# A minibinder against a bacterial YHS domain-containing protein

The target is a YHS domain-containing protein from bacteria.

Target sequence: MKTPVCPTCGCSLVRLGITKEIAVIRKYQGKEYSFCCDGCAVMFEENPEALLEETSSLIVCPSCLAEKPISQTVAIDYQGEKLHFCRCPHCMTVFQEDSEYYIKRLSGEIEFSGIFSEGRGCCT

Starting binder: NNHHNQRIINRIAAIYFEIREALPVDKERAKRLARELLRFVREQRPPIRRMAMRFVRFAARAFREHGFDEEAEEILRELREAAAQ

A model of the two together, with the target as the first chain:
Amino acid sequence: MKTPVCPTCGCSLVRLGITKEIAVIRKYQGKEYSFCCDGCAVMFEENPEALLEETSSLIVCPSCLAEKPISQTVAIDYQGEKLHFCRCPHCMTVFQEDSEYYIKRLSGEIEFSGIFSEGRGCCT
Amino acid sequence: NNHHNQRIINRIAAIYFEIREALPVDKERAKRLARELLRFVREQRPPIRRMAMRFVRFAARAFREHGFDEEAEEILRELREAAAQ
Repeated sequence: MKTPVCPTCGCSLVRLGITKEIAVIRKYQGKEYSFCCDGCAVMFEENPEALLEETSSLIVCPSCLAEKPISQTVAIDYQGEKLHFCRCPHCMTVFQEDSEYYIKRLSGEIEFSGIFSEGRGCCT
Repeated sequence: NNHHNQRIINRIAAIYFEIREALPVDKERAKRLARELLRFVREQRPPIRRMAMRFVRFAARAFREHGFDEEAEEILRELREAAAQ
């Protein structure tokens, strides 16, 4: 239950409205990475370790889609997995009111054009 | 919608690569292109604004790598000002 974060720009693909069909995929050391565009993939290939070091600890809040260092999140157990939220109480509240929607949005199972189309995000 | 966002994202990345191409031969063109990236920071909403800010930082690093430390500092100062708006 998570969305890719582009290792170059640090943005979640769901937040950008970048679907799996248009995401750019590259393999590095046997692992797949998703990028928001070709340019980000090219930059990654030039210096993958530095960019991964900067982004590998980021996790995406299911409610506001903000990318946060895991140390700046609060976690709950959800269906046997850890879910991490930003520390804004509003994010947890809206999730609990419609958790299935936010999980499906986070995983890309519903149509979503990015946070711009839904107005202001949480923690703005 | 998502085609529009990807078009903007592609343009931001393309400007960065144009800066890299210009830096060894035309510093003034590289500076103009950096200001174009800064315009995206002022004009775009999150998350595209966050990407634009990241790419401005990449551009400043590229200036510094070519020995243009003063220009890199000016770019970063302008970024902080644009981000505060």

Every structure and outcome here is a computed prediction, with no laboratory measurement behind it.

## Polar contacts on helices 3 and 1

The first trial, R54M in binder helix 3, is predicted to be deleterious. The arginine lies against target C9, hydrogen-bonds to the backbone of T8 and forms a salt bridge with the target's E54. Methionine can supply neither polar interaction, which probably explains why the variant finds no reliable placement.

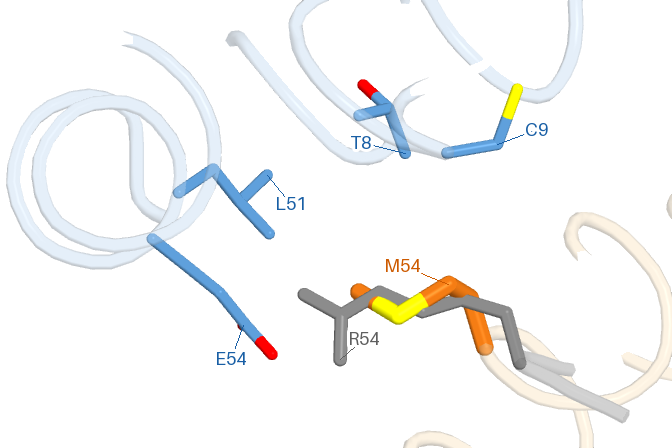
R54M near target T8, C9 and E54, with the old side chain gray, the new one orange and target residues blue. Dashes in these pictures mark polar contacts in a single prediction; some don't hold up in repeat predictions, and the text doesn't count them.

N10H, in helix 1, brings a large predicted loss. The asparagine only grazes target C37 and D38, yet with histidine the binding mode becomes uncertain. So little contact leaves the cause unclear, though a rigid ring may fit poorly here.

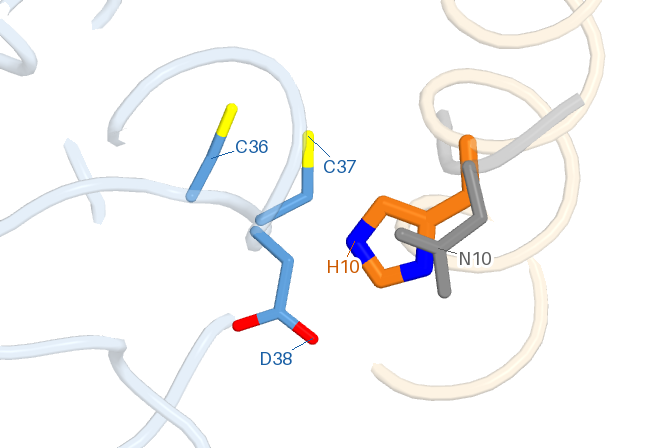
N10H overlaid on the parent's pose, near target C36, C37 and D38.

With R20K, further along helix 1, the modelled interface deteriorates sharply. R20 forms a salt bridge with target E46, and the lysine variant cannot be docked convincingly. Since the charge is retained, arginine's reach or its forked guanidinium group seems to matter.

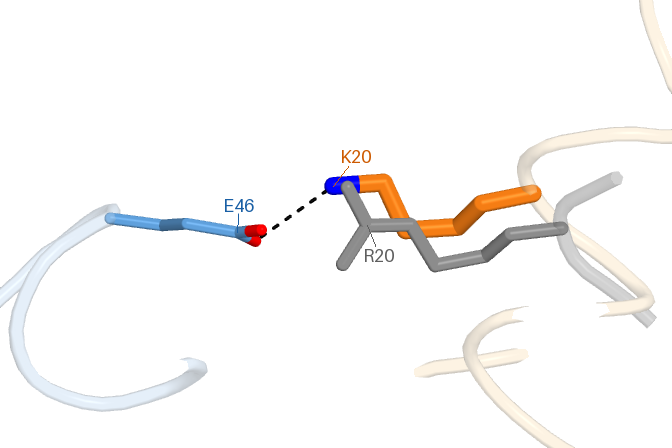
R20K beside target E46.

## Around target L16 and C36

I9V, in helix 1, comes out ahead in the prediction. Isoleucine touches target L16, C36 and C37, while valine, a carbon smaller, keeps only the cysteines. The smaller hydrophobic group may let the helix seat more comfortably. This variant becomes the parent.

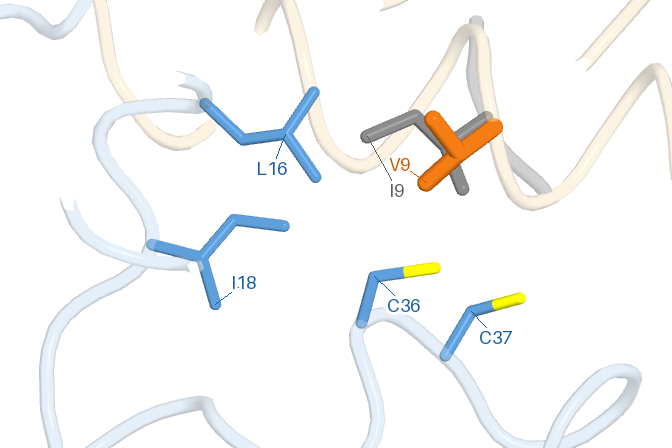
I9V among target L16, I18, C36 and C37.

P47E, early in helix 3, is predicted to destabilize the complex severely. Proline rests against target C11, R15 and L16, and with glutamate no clear pose emerges. Pressing a carboxylate into this largely nonpolar contact is probably costly, even with R15 nearby.

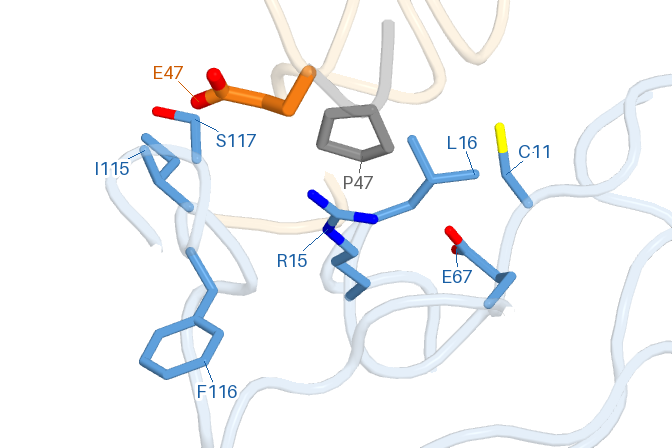
P47E overlaid on the parent's pose, near target C11, R15 and L16.

## Helix 1 side chains and the cysteine-rich patch

R20Q falls far behind the parent in the prediction. Neutral glutamine cannot reproduce the salt bridge to target E46, and the binder's position is again unresolved. Taken with lysine, this suggests that neither charge nor hydrogen bonding alone can replace arginine.

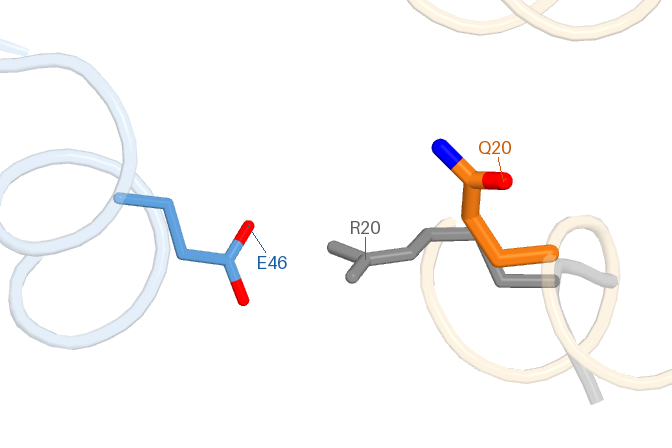
R20Q beside target E46.

N5D, near the start of helix 1, is predicted to be strongly deleterious. Asparagine hydrogen-bonds to the backbone of target L16, whereas the aspartate variant has no dependable pose. Aspartate has nearly the same shape but lacks the amide donor, and would presumably present a negative charge to a backbone carbonyl.

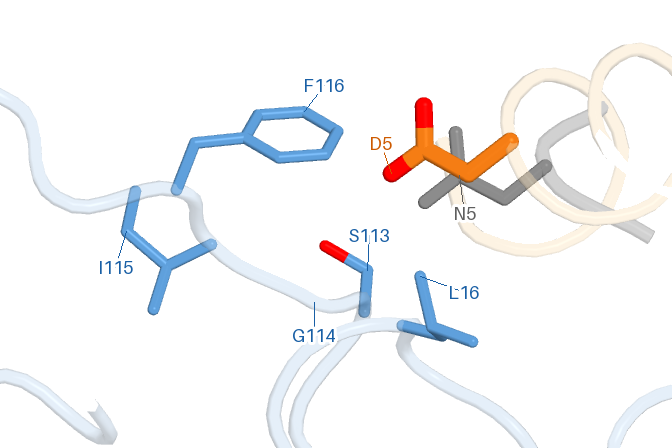
N5D near target L16, I115 and F116.

For M51R, in helix 3, the predicted loss is large. Methionine nestles against target C9 and C36, and arginine leaves the docking uncertain. A long, charged side chain is probably hard to accommodate among these cysteines.

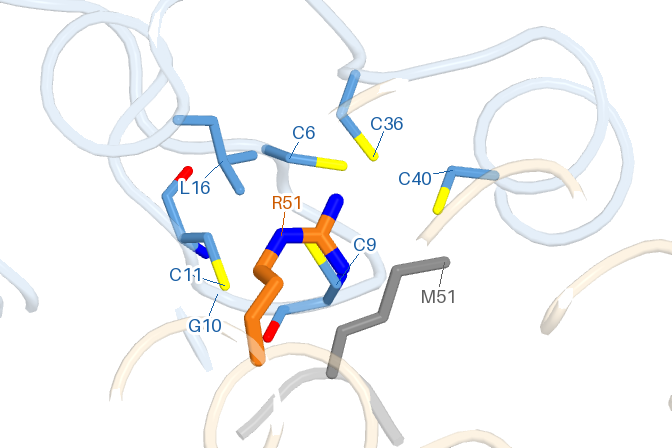
M51R overlaid on the parent's pose, near target C9, C11, C36 and C40.

N10I is predicted to be beneficial. Isoleucine turns asparagine's glancing approach into real packing against target C37, although binder N2, P47 and M51 lose touch with target G17, C11 and C36, respectively. A compact hydrophobic group appears to suit this spot in helix 1 better than an amide or histidine's ring. The parent now carries I9V and N10I.

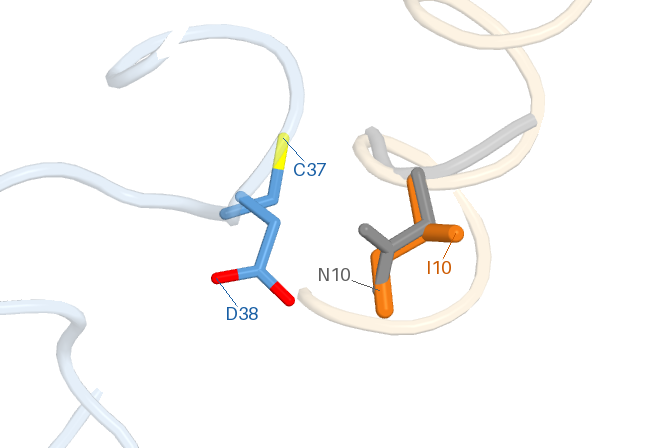
N10I beside target C37 and D38.

## The rim near target R15, I22 and F116

The modelled interface deteriorates greatly with P47V. Valine keeps proline's contacts with target R15 and L16, reaches I115 and makes a backbone hydrogen bond to R15. Binder V9 and R50 also gain contacts, so the contacts do not explain the loss. With glutamate also disfavored, proline's constraint on the start of helix 3 may be what counts.

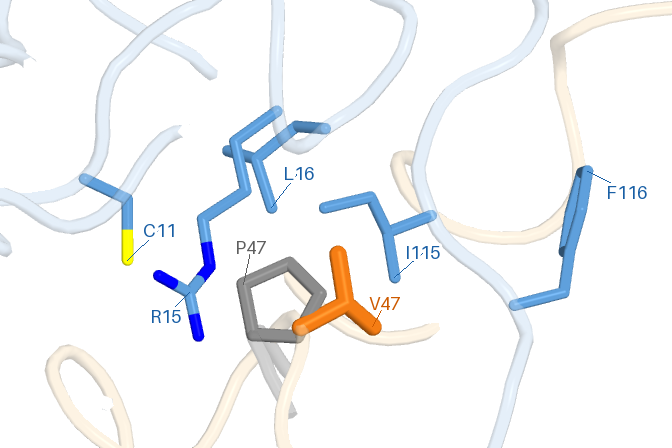
P47V near target R15, L16 and I115.

H3W, at the beginning of helix 1, is predicted to be neutral. Histidine touches target I22, while tryptophan finds no lasting partner and binder N2 picks up packing and a hydrogen bond at target G17. The H3 contact looks dispensable or easily offset, and the parent is kept.

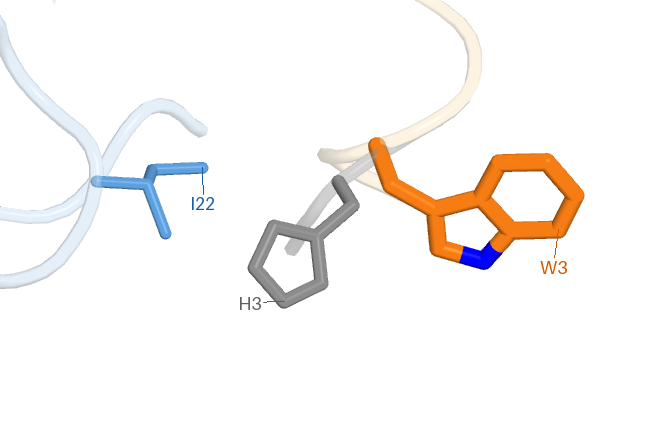
H3W beside target I22.

R45K, in the loop before helix 3, leaves the prediction essentially unchanged. Lysine gives up arginine's contact with target F116, and binder H3 slips off target I22. These peripheral contacts apparently contribute little. The parent stays as it is.

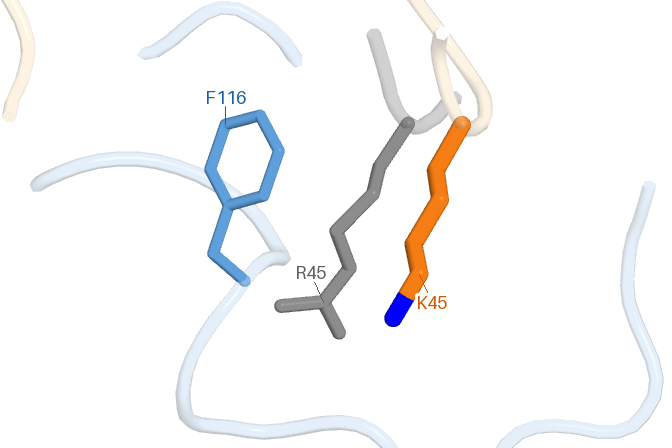
R45K beside target F116.

## The central face of helix 1

Q6W is predicted to destabilize the complex substantially. Glutamine lies against target I18 and I22 and hydrogen-bonds to the backbones of I22 and C36. Tryptophan keeps the packing and the C36 bond but loses the bond to I22. Although binder N2 reaches target S113, binder H3, N5 and I10 all shed contacts, suggesting that the bulky ring displaces the helix.

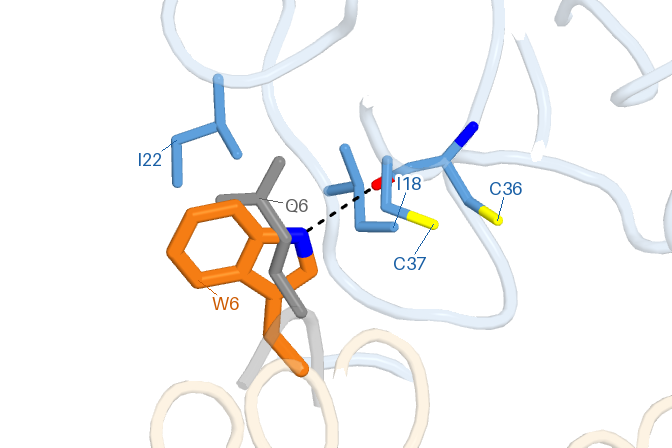
Q6W among target I18, I22, C36 and C37.

Y16M comes out behind in the prediction. Both side chains meet target M43, but a flat aromatic ring may cover it better. There are changes in helix 3 too: binder R54 gains a hydrogen bond to the backbone of target P7, while binder R50 leaves target C11 and approaches the like-charged R15, a possible source of repulsion.

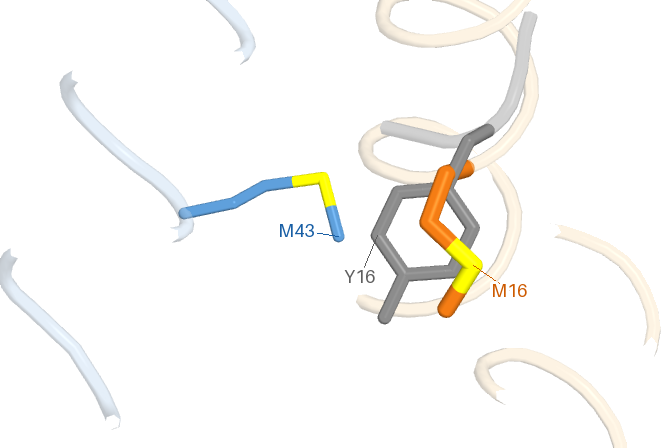
Y16M beside target M43.

I10L gives a predicted loss. Leucine still touches target C37, and binder P47 regains target C11, but binder H3 loses I22 and Q6 loses both its I18 contact and its hydrogen bond to I22. Moving the branch point outward seems to disturb the start of the helix, so hydrophobicity alone is not enough.

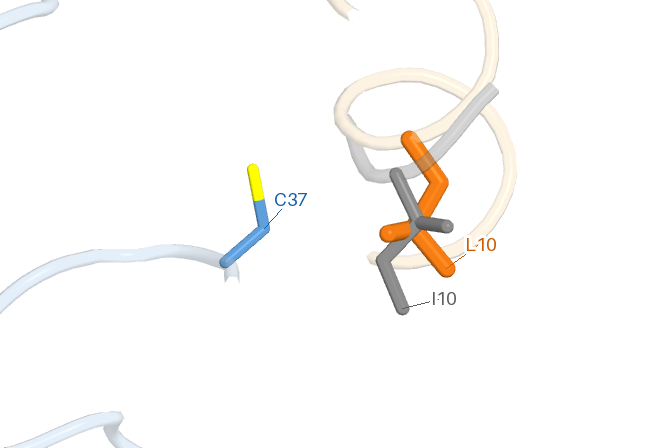
I10L beside target C37.

With A13I, the modelled interface deteriorates. Alanine faces target G39, and isoleucine extends to C40 as well. Meanwhile binder V9, R50 and F55 lose target C37, C11 and C40, respectively. A glycine lets a helix approach closely, and extra bulk opposite it probably wedges the surfaces apart.

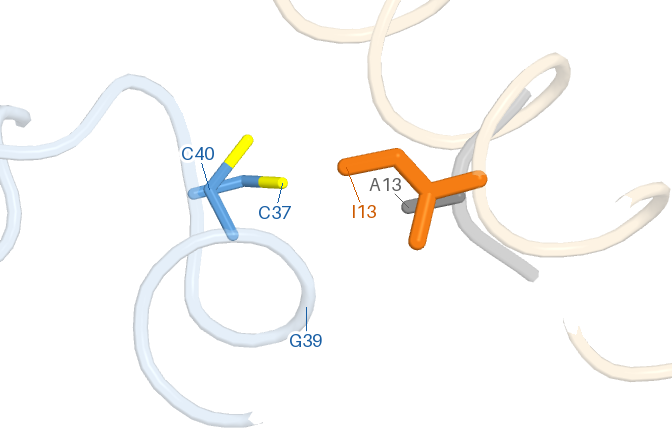
A13I near target C37, G39 and C40.

## Helix 3 beside target C9

M51H brings a large predicted gain and becomes the parent. Histidine touches target C9 just as methionine does. Elsewhere, binder N2 and R50 gain target G17 and G10, I10 loses target C37, and binder R49 approaches the like-charged target R120. These shifts do not readily account for so much improvement. A compact, mostly neutral polar ring may fit among the cysteines better than flexible methionine or charged arginine.

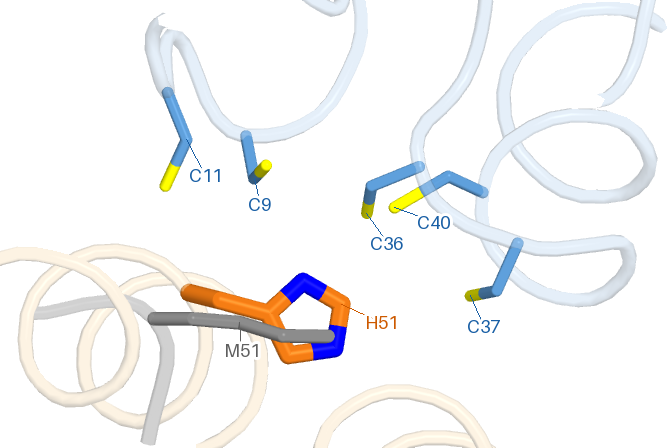
M51H among target C9, C11, C36, C37 and C40.

## The complete interface

The best design combines I9V, N10I and M51H. It comes out far ahead of the starting binder in the prediction, with a confidently modelled interface.

Final binder: NNHHNQRIVIRIAAIYFEIREALPVDKERAKRLARELLRFVREQRPPIRRHAMRFVRFAARAFREHGFDEEAEEILRELREAAAQ

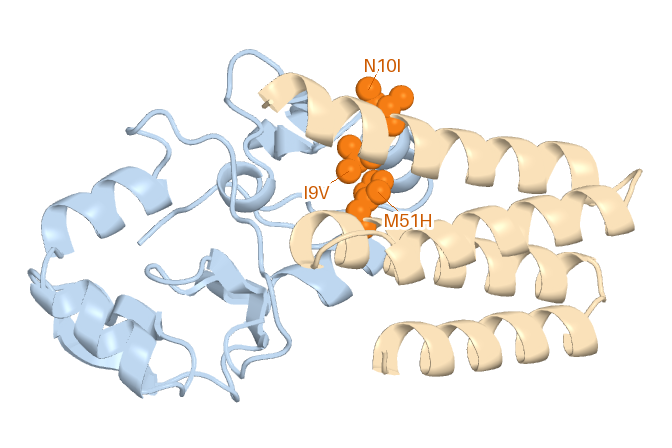
The whole final complex, with the target pale blue, the binder pale orange and side chains that differ from the start as orange spheres.

The predictions favor closely fitted side chains around the target's cysteines: valine at binder position 9, isoleucine at 10, a small alanine at 13 and histidine at 51. The preference for I10 was seen before M51H, and its contact with target C37 is absent from the final model.

Around this center, they favor specific polar partners. Binder N5 and Q6 offer amides to the target backbone, while R20 and R54 pair with target E46 and E54. Proline is preferred at binder position 47, against target R15 and L16, and tyrosine at 16, against target M43. Binder F17, F55 and F58 complete the aromatic cover around M43, and binder R50 pairs with target E67, though none of these was varied.

Binder positions 3 and 45 appear tolerant. The changes to avoid, by these predictions, are added bulk at 6 or 13, histidine or leucine in place of I10, new charges at 5, 47 or 51, and replacement of P47 or the arginines at 20 and 54, even where the substitution looks conservative or adds contacts.